Mutating a helical minibinder against a DUF1573 domain

The surface this binder covers is a patch of loops and short strands, where prolines and aliphatic side chains lie among polar groups. It belongs to a DUF1573 domain-containing protein from a Bacteroidota bacterium. All structures and binding outcomes here are computational predictions, and none comes from an assay.

Target sequence: MKSRLFALALFLLSLCEINAQAKFVVKDSKKNFGFVKKGEVVKIEYEITNEGNEPLVITGAEISCSCTKVEYSPQPISPGKTIKFYILFDTKTVYDRQDRTLEVLSNDPKGPKTLRYKGIILDKN

Starting binder, 92 residues: SEEEQREIKRIIRQLAANLIEIVQAVTEVERAPEPAYGAIARARQLIAESHRLLRQVQAMPGVTEIQKGQVAQLAKMIAYQEQYLKELVAAL

Predicted starting complex, target first:
């Protein structure tokens, strides 16, 4: 009886012993910024929630175009908290249909997370 | 090399983990009704370890441009906490 209860308690403790991890979750990873005039800077807003049990640390973004920058809180994001994450897309040197992605780097063990933004750049004329 | 890449990634993970603990310790110093000397000591120890890790990874030739960006961001976040701790301690 006592050895079975002790073994059950150890088993239950191991089930409650969740590996600490941050979890980057985006509400809507694909945004359509619609129609914008060439030369404008488009600010695209994402909601990022840390659904893990450890603070989430965003360490940067992998971006392939100098036209794109990111803006977000520089502090760790507490478990359960939601923050705003912005893509700043400069339309000065791009045109027509845009469909772009970037990878957000963090301490989420599942690796980088993709954000996608699309829209259409209208000529100035 | 693959072995060097594993070590670089380990250092980056450790820097992020240290930052989390530094923020927790600095927050304890900020909110404590009495001087939290233990939290001050813990934060200073973590900051010192982080500086050592930063020097180590910055000297490694295998660090990619993306990894250099991650290291720079972590360094900036740690430096912010270090400066804030100095201000909190100075106000004691």
């Amino acid at each position: 009886m006592k050895s079975r209860l002790f073994a059950l308690a150890l088993f239950l403790l191991s089930l409650c012993e969740i590996n600490a991890q941050a979890k980057f979750v985006v509400k809507d990873s694909k945004k359509n910024f619609g129609f914008v005039k060439k030369g404008e800077v488009v600010k695209i807003e994402y909601e990022i929630t840390n659904e893990g049990n450890e603070p989430l640390v965003i360490t940067g973004a992998e971006i392939s175009c100098s036209c794109t920058k990111v803006e977000y809180s520089p502090q760790p994001i507490s478990p359960g908290k939601t923050i705003k994450f912005y893509i700043l897309f400069d339309t000065k040197t791009v045109y027509d249909r845009q469909d772009r992605t970037l990878e957000v780097l963090s301490n989420d063990p599942k690796g980088p997370k993709t954000l996608r933004y699309k829209g259409i750049i209208l000529d100035k004329n | 090399s693959e072995e060097e890449q594993r070590e670089i990634k380990r250092i980056i993970r450790q820097l992020a983990a240290n930052l989390i603990e530094i923020v927790q310790a600095v927050t304890e110093v900020e909110r404590a009704p009495e001087p939290a000397y233990g939290a001050i000591a813990r934060a200073r120890q973590l900051i010192a370890e982080s500086h050592r890790l930063l020097r180590q990874v910055q000297a490694m030739p295998g660090v990619t441009e993306i990894q250099k960006g991650q290291v720079a961001q972590l360094a900036k976040m740690i430096a912010y906490q270090e400066q804030y701790l100095k201000e909190l301690v100075a106000a004691l």

At the outset, Leu19, Ile20 and Val23 of the binder's first helix cover the target's Pro55, Val57 and Pro76. On the binder's third helix, Gln70, Gln73 and Leu74 gather around target Thr59, flanked by Ile66 and Met77. Each step mutates the parent sequence, meaning the best design so far, and is compared with it.

The first step is V23L, and the variant's predicted affinity is lower than that of the parent sequence. Both valine and leucine rest against target Pro76. Elsewhere, binder Gln73 gains hydrogen bonds to target Tyr72 and the Ile58 backbone, while binder Met77 loses target Val57. The longer leucine may disturb the neighboring fit, and Val23 stays.

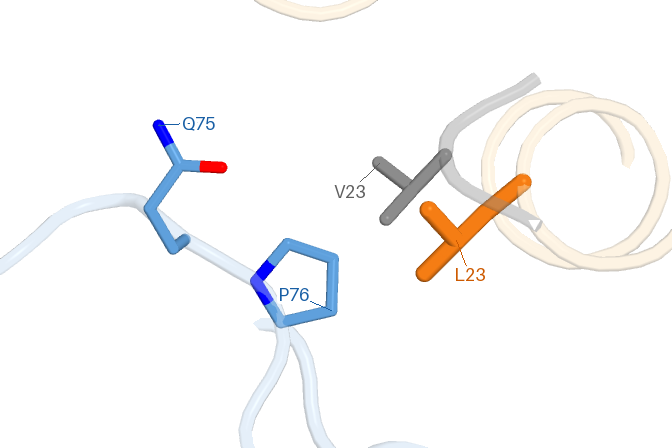
V23L beside target Gln75 and Pro76, with the old side chain gray, the new one orange and target residues blue. Dashes in these pictures mark polar contacts in a single prediction; the discussion ignores those that don't recur across predictions.

The modelled affinity conferred by I66L trails that of the parent sequence. On the third helix, isoleucine lies against target Glu62, and leucine keeps that contact while also reaching target Leu105. The contacts do not explain the decline.

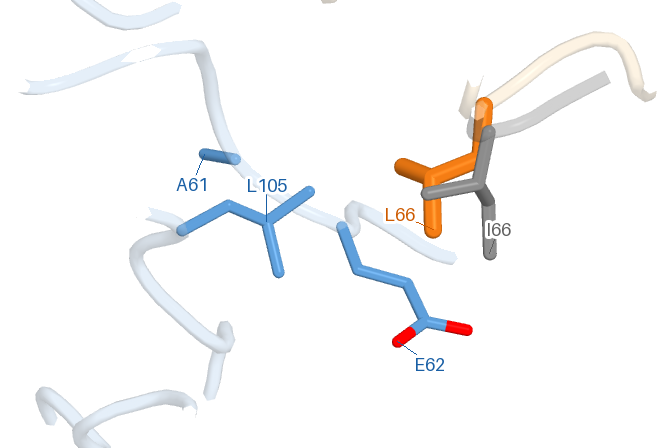
I66L with target Ala61, Glu62 and Leu105.

The I20M variant is predicted to be a much weaker binder. Ile20 covers target Pro55 and Val57, but with methionine the binder cannot be placed reliably. A long, flexible chain may be a poor substitute for a compact, branched one on this hydrophobic spot.

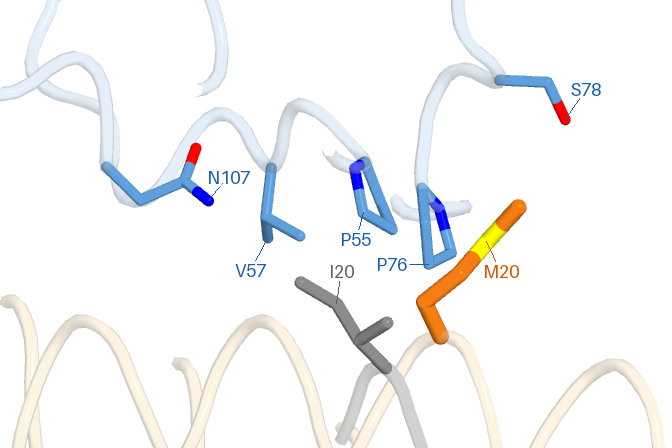
I20M among target Pro55, Val57, Pro76 and Asn107.

Carrying I20V, the design is probably a weaker binder than the parent sequence, according to the prediction. Valine still touches target Pro55 but no longer reaches Val57. It keeps isoleucine's branching with one carbon fewer, which suggests that reach matters here too.

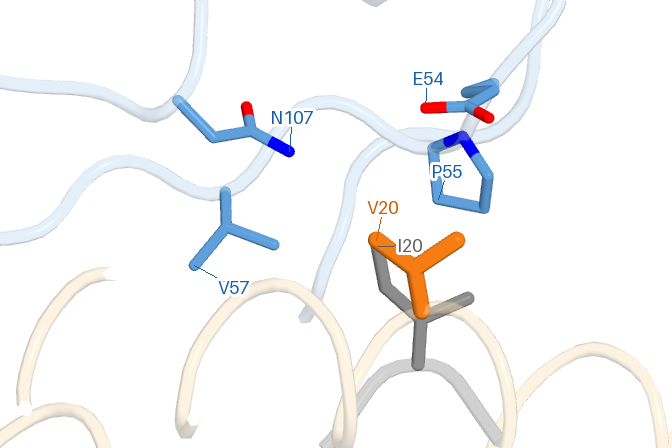
I20V with target Glu54, Pro55, Val57 and Asn107.

With A16H, the binder is expected to hold the target far more loosely. Ala16, on the first helix, only grazes target Val57 and Asn107, and histidine leaves the docking uncertain. A light contact need not mean spare room, and the ring may simply be too large.

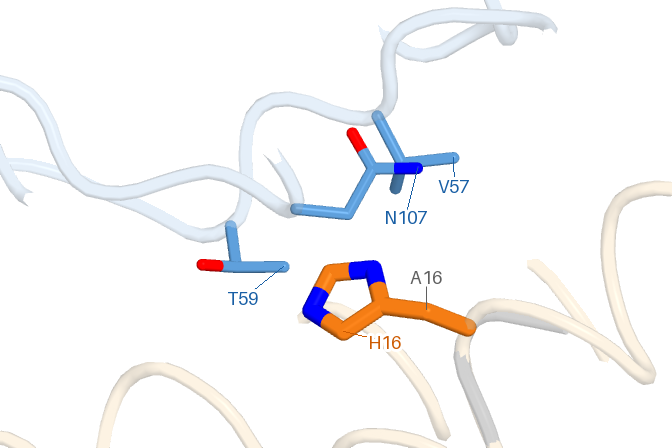
A16H laid onto the earlier design's pose, near target Val57, Thr59 and Asn107.

For predicted binding, I20K is very harmful. Isoleucine's contacts with target Pro55 and Val57 give way to a complex with no dependable arrangement. Lysine is flexible like methionine, and its charge would probably be costly to bury against these nonpolar residues.

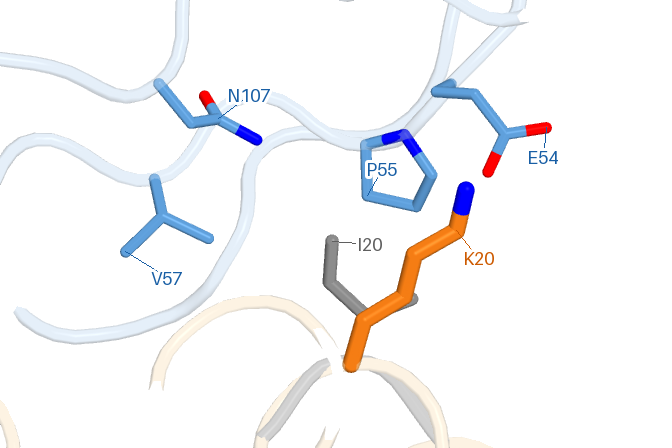
I20K laid onto the earlier design's pose, near target Glu54, Pro55, Val57 and Asn107.

The L19K variant's computed affinity appears lower than that of the parent sequence. Leucine touches target Val57 and Pro76, whereas lysine keeps Val57, gives up Pro76 and hydrogen bonds to the Ile58 backbone. The binder shifts, bringing its Ala16 and Ile20 against target Thr59 but breaking the hydrogen bond from its Gln70 to that threonine. The new bond presumably does not repay the cost of bringing a charge into the interface.

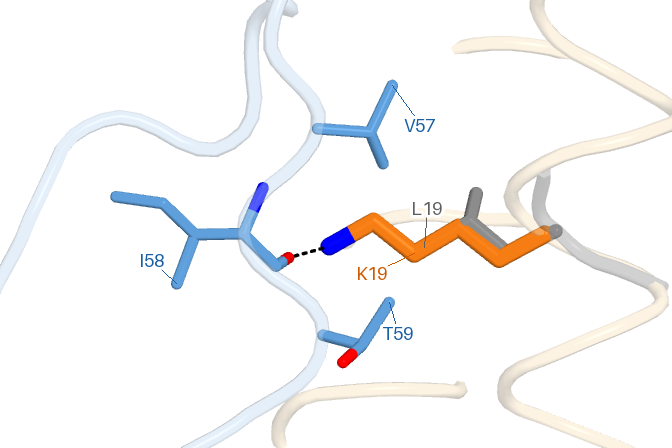
L19K with target Val57, Ile58 and Thr59, the old binder laid onto the new pose.

The affinity predicted for I20T falls far short of that of the parent sequence. No trustworthy complex emerges to replace isoleucine's fit against target Pro55 and Val57. Threonine resembles valine in shape yet fares worse, so its hydroxyl seems unwelcome on this nonpolar surface.

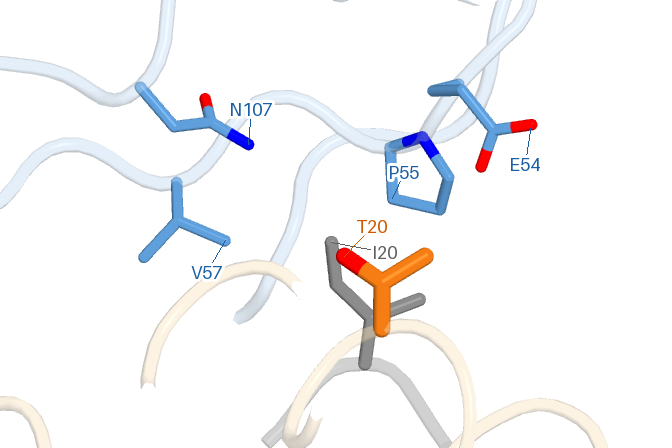
I20T with target Glu54, Pro55, Val57 and Asn107.

Set against the parent sequence, the M77F variant is a far weaker binder in the model. Met77 reaches from the third helix to target Val57 and Pro74, while the phenylalanine variant finds no convincing placement. A rigid ring may be unable to follow a contour that methionine can bend around.

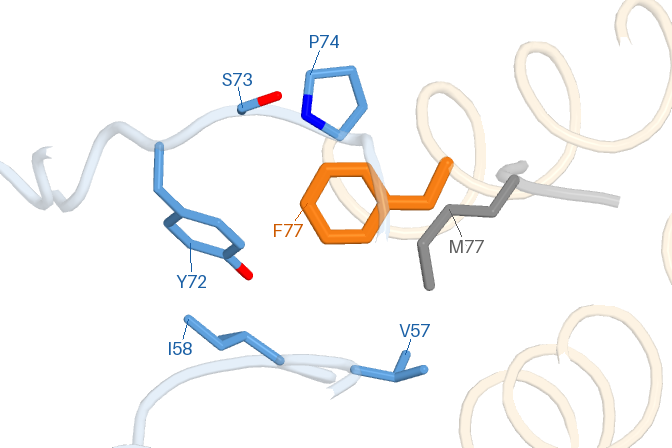
M77F among target Val57, Ile58, Tyr72 and Pro74.

Carrying A16F, the design is predicted to be a much weaker binder. Alanine's faint contacts with target Val57 and Asn107 again give way to uncertain docking. Since both histidine and the nonpolar phenylalanine have this effect, bulk is the likely cause.

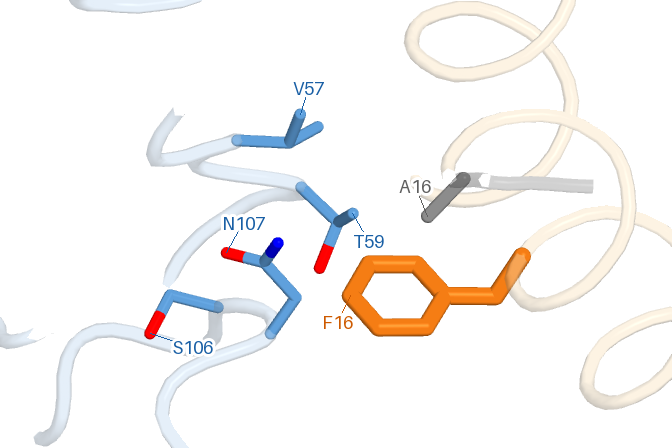
A16F with target Val57, Thr59, Ser106 and Asn107.

With I66T, the binder is expected to bind about as before. Isoleucine's contact with target Glu62 fades, and threonine only brushes Glu62 and Leu105. Close hydrophobic contact therefore seems dispensable here. The parent sequence is still the starting design.

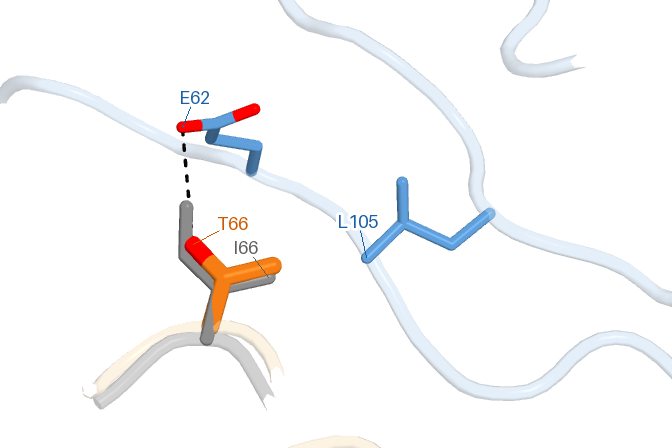
I66T beside target Glu62 and Leu105.

For computed binding, Q70I is beneficial. Glutamine hydrogen bonds to target Thr59 and lies against it and Leu105, whereas isoleucine just skims Thr59 and Ala61. The binder shifts so that its Ala16 and Ile20 meet target Thr59, and Ile20 also reaches Asn107. Binder Leu19, Ile20 and Ile66 let go of target Pro76, Pro55 and Glu62, respectively. The gain may come from this reseating, although a similar shift accompanies L19K without a net benefit. Q70I enters the parent sequence.

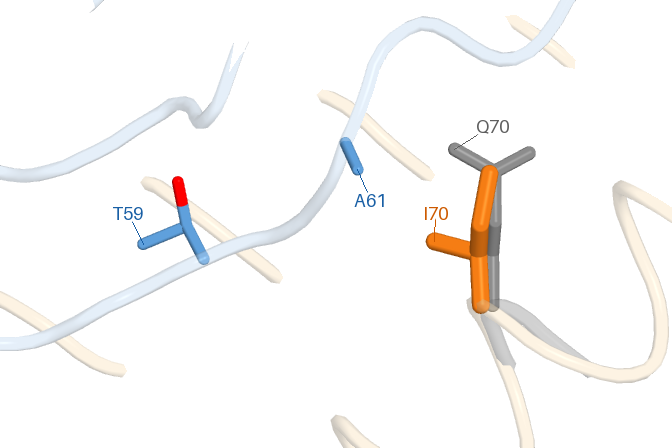
Q70I with target Thr59 and Ala61, the old binder laid onto the new pose.

The next step tries M77F in this new background, and predicted affinity is far lower than that of the parent sequence. Methionine now rests on target Pro74, and phenylalanine once more leaves the binder's position unresolved. The shift apparently makes no room for the ring.

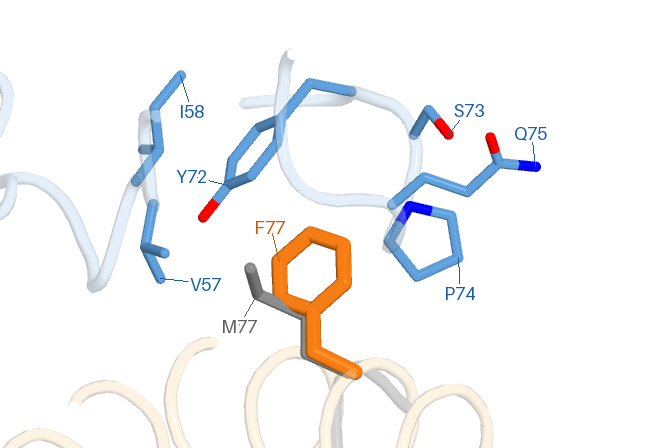
M77F laid onto the earlier design's pose, near target Val57, Ile58, Tyr72 and Pro74.

The modelled affinity conferred by A16S exceeds that of the parent sequence. Alanine and serine both sit against target Thr59, so the contacts leave the gain unexplained. A small hydroxyl plausibly suits a partly polar neighbor without crowding it. A16S is carried forward alongside Q70I.

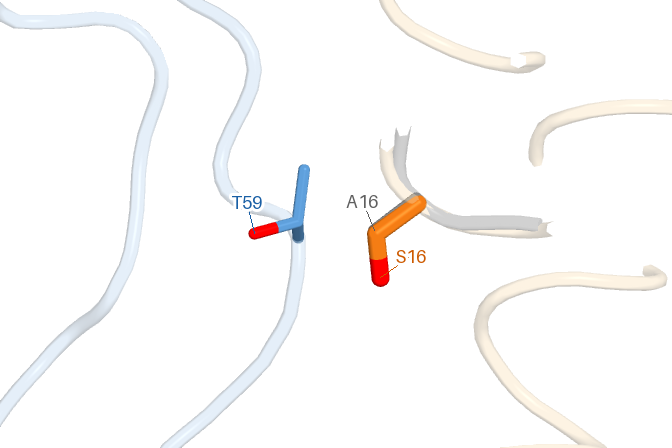
A16S beside target Thr59.

The S16N variant is predicted to be a far weaker binder than the parent sequence. Serine fits against target Thr59, but asparagine yields no credible complex. Together with histidine and phenylalanine, this points to a tight size limit even for polar side chains.

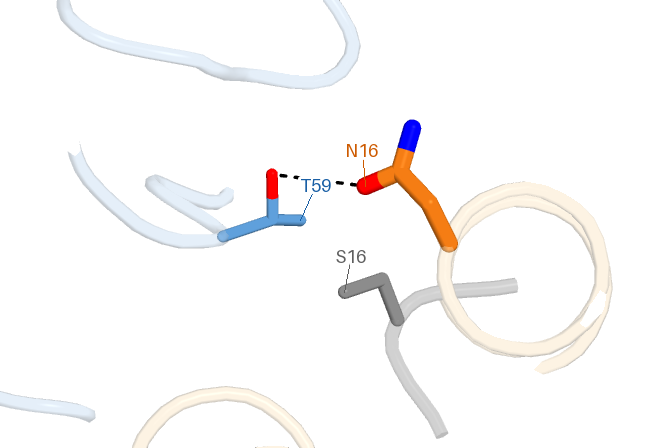
S16N beside target Thr59.

Carrying I70R and M77Q together, the design is predicted to be a stronger binder than the parent sequence. Where Ile70 makes only glancing contact with target Thr59 and Ala61, arginine hydrogen bonds to the Thr59 backbone and lies along Gly60. Where Met77 touches target Tyr72 and Pro74, glutamine keeps Pro74 and hydrogen bonds to the Ile58 backbone. Binder Ile20 also regains target Val57. Long, flexible polar side chains seem suited to this exposed main chain, but neither mutation is tested alone, so the credit cannot be divided. Both are kept.

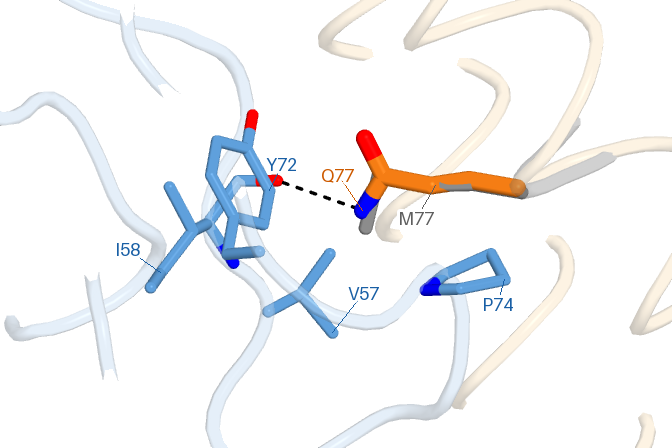
M77Q with target Val57, Ile58, Tyr72 and Pro74.

The best design differs from the start by A16S, Q70R and M77Q. It is predicted to bind far better, with a confidently modelled interface.

Final binder: SEEEQREIKRIIRQLSANLIEIVQAVTEVERAPEPAYGAIARARQLIAESHRLLRQVQAMPGVTEIQKGRVAQLAKQIAYQEQYLKELVAAL

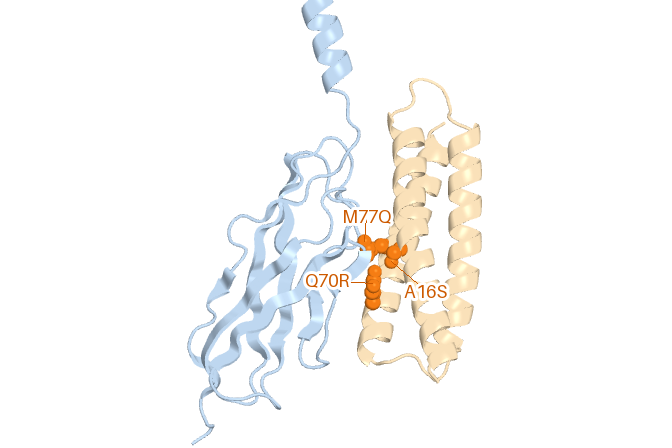
The final complex, with the target pale blue, the binder pale orange and side chains that differ from the start as orange spheres.

Against this target, the predictions favor a hydrophobic first helix, with Leu19, Ile20 and Val23 covering target Val57 and its neighbors. Position 20 prefers isoleucine to every shorter, more flexible or polar replacement tried. Position 16, against target Thr59, wants a very small side chain, with serine the best tested. In the final model, binder Arg31 also forms a salt bridge with target Glu54, although no step probes it.

On the third helix, the predictions favor Arg70 and Gln77 as a pair, bonding to the backbone of target Thr59 and Ile58. Binder Leu74 rests on Thr59, while Gln73 and Tyr80 add hydrogen bonds to the target's Tyr72 backbone and Gln75. Position 66 accepts isoleucine or threonine. The models argue against bulk at 16, lysine at 19 or 20, leucine at 23 or 66, and phenylalanine at 77.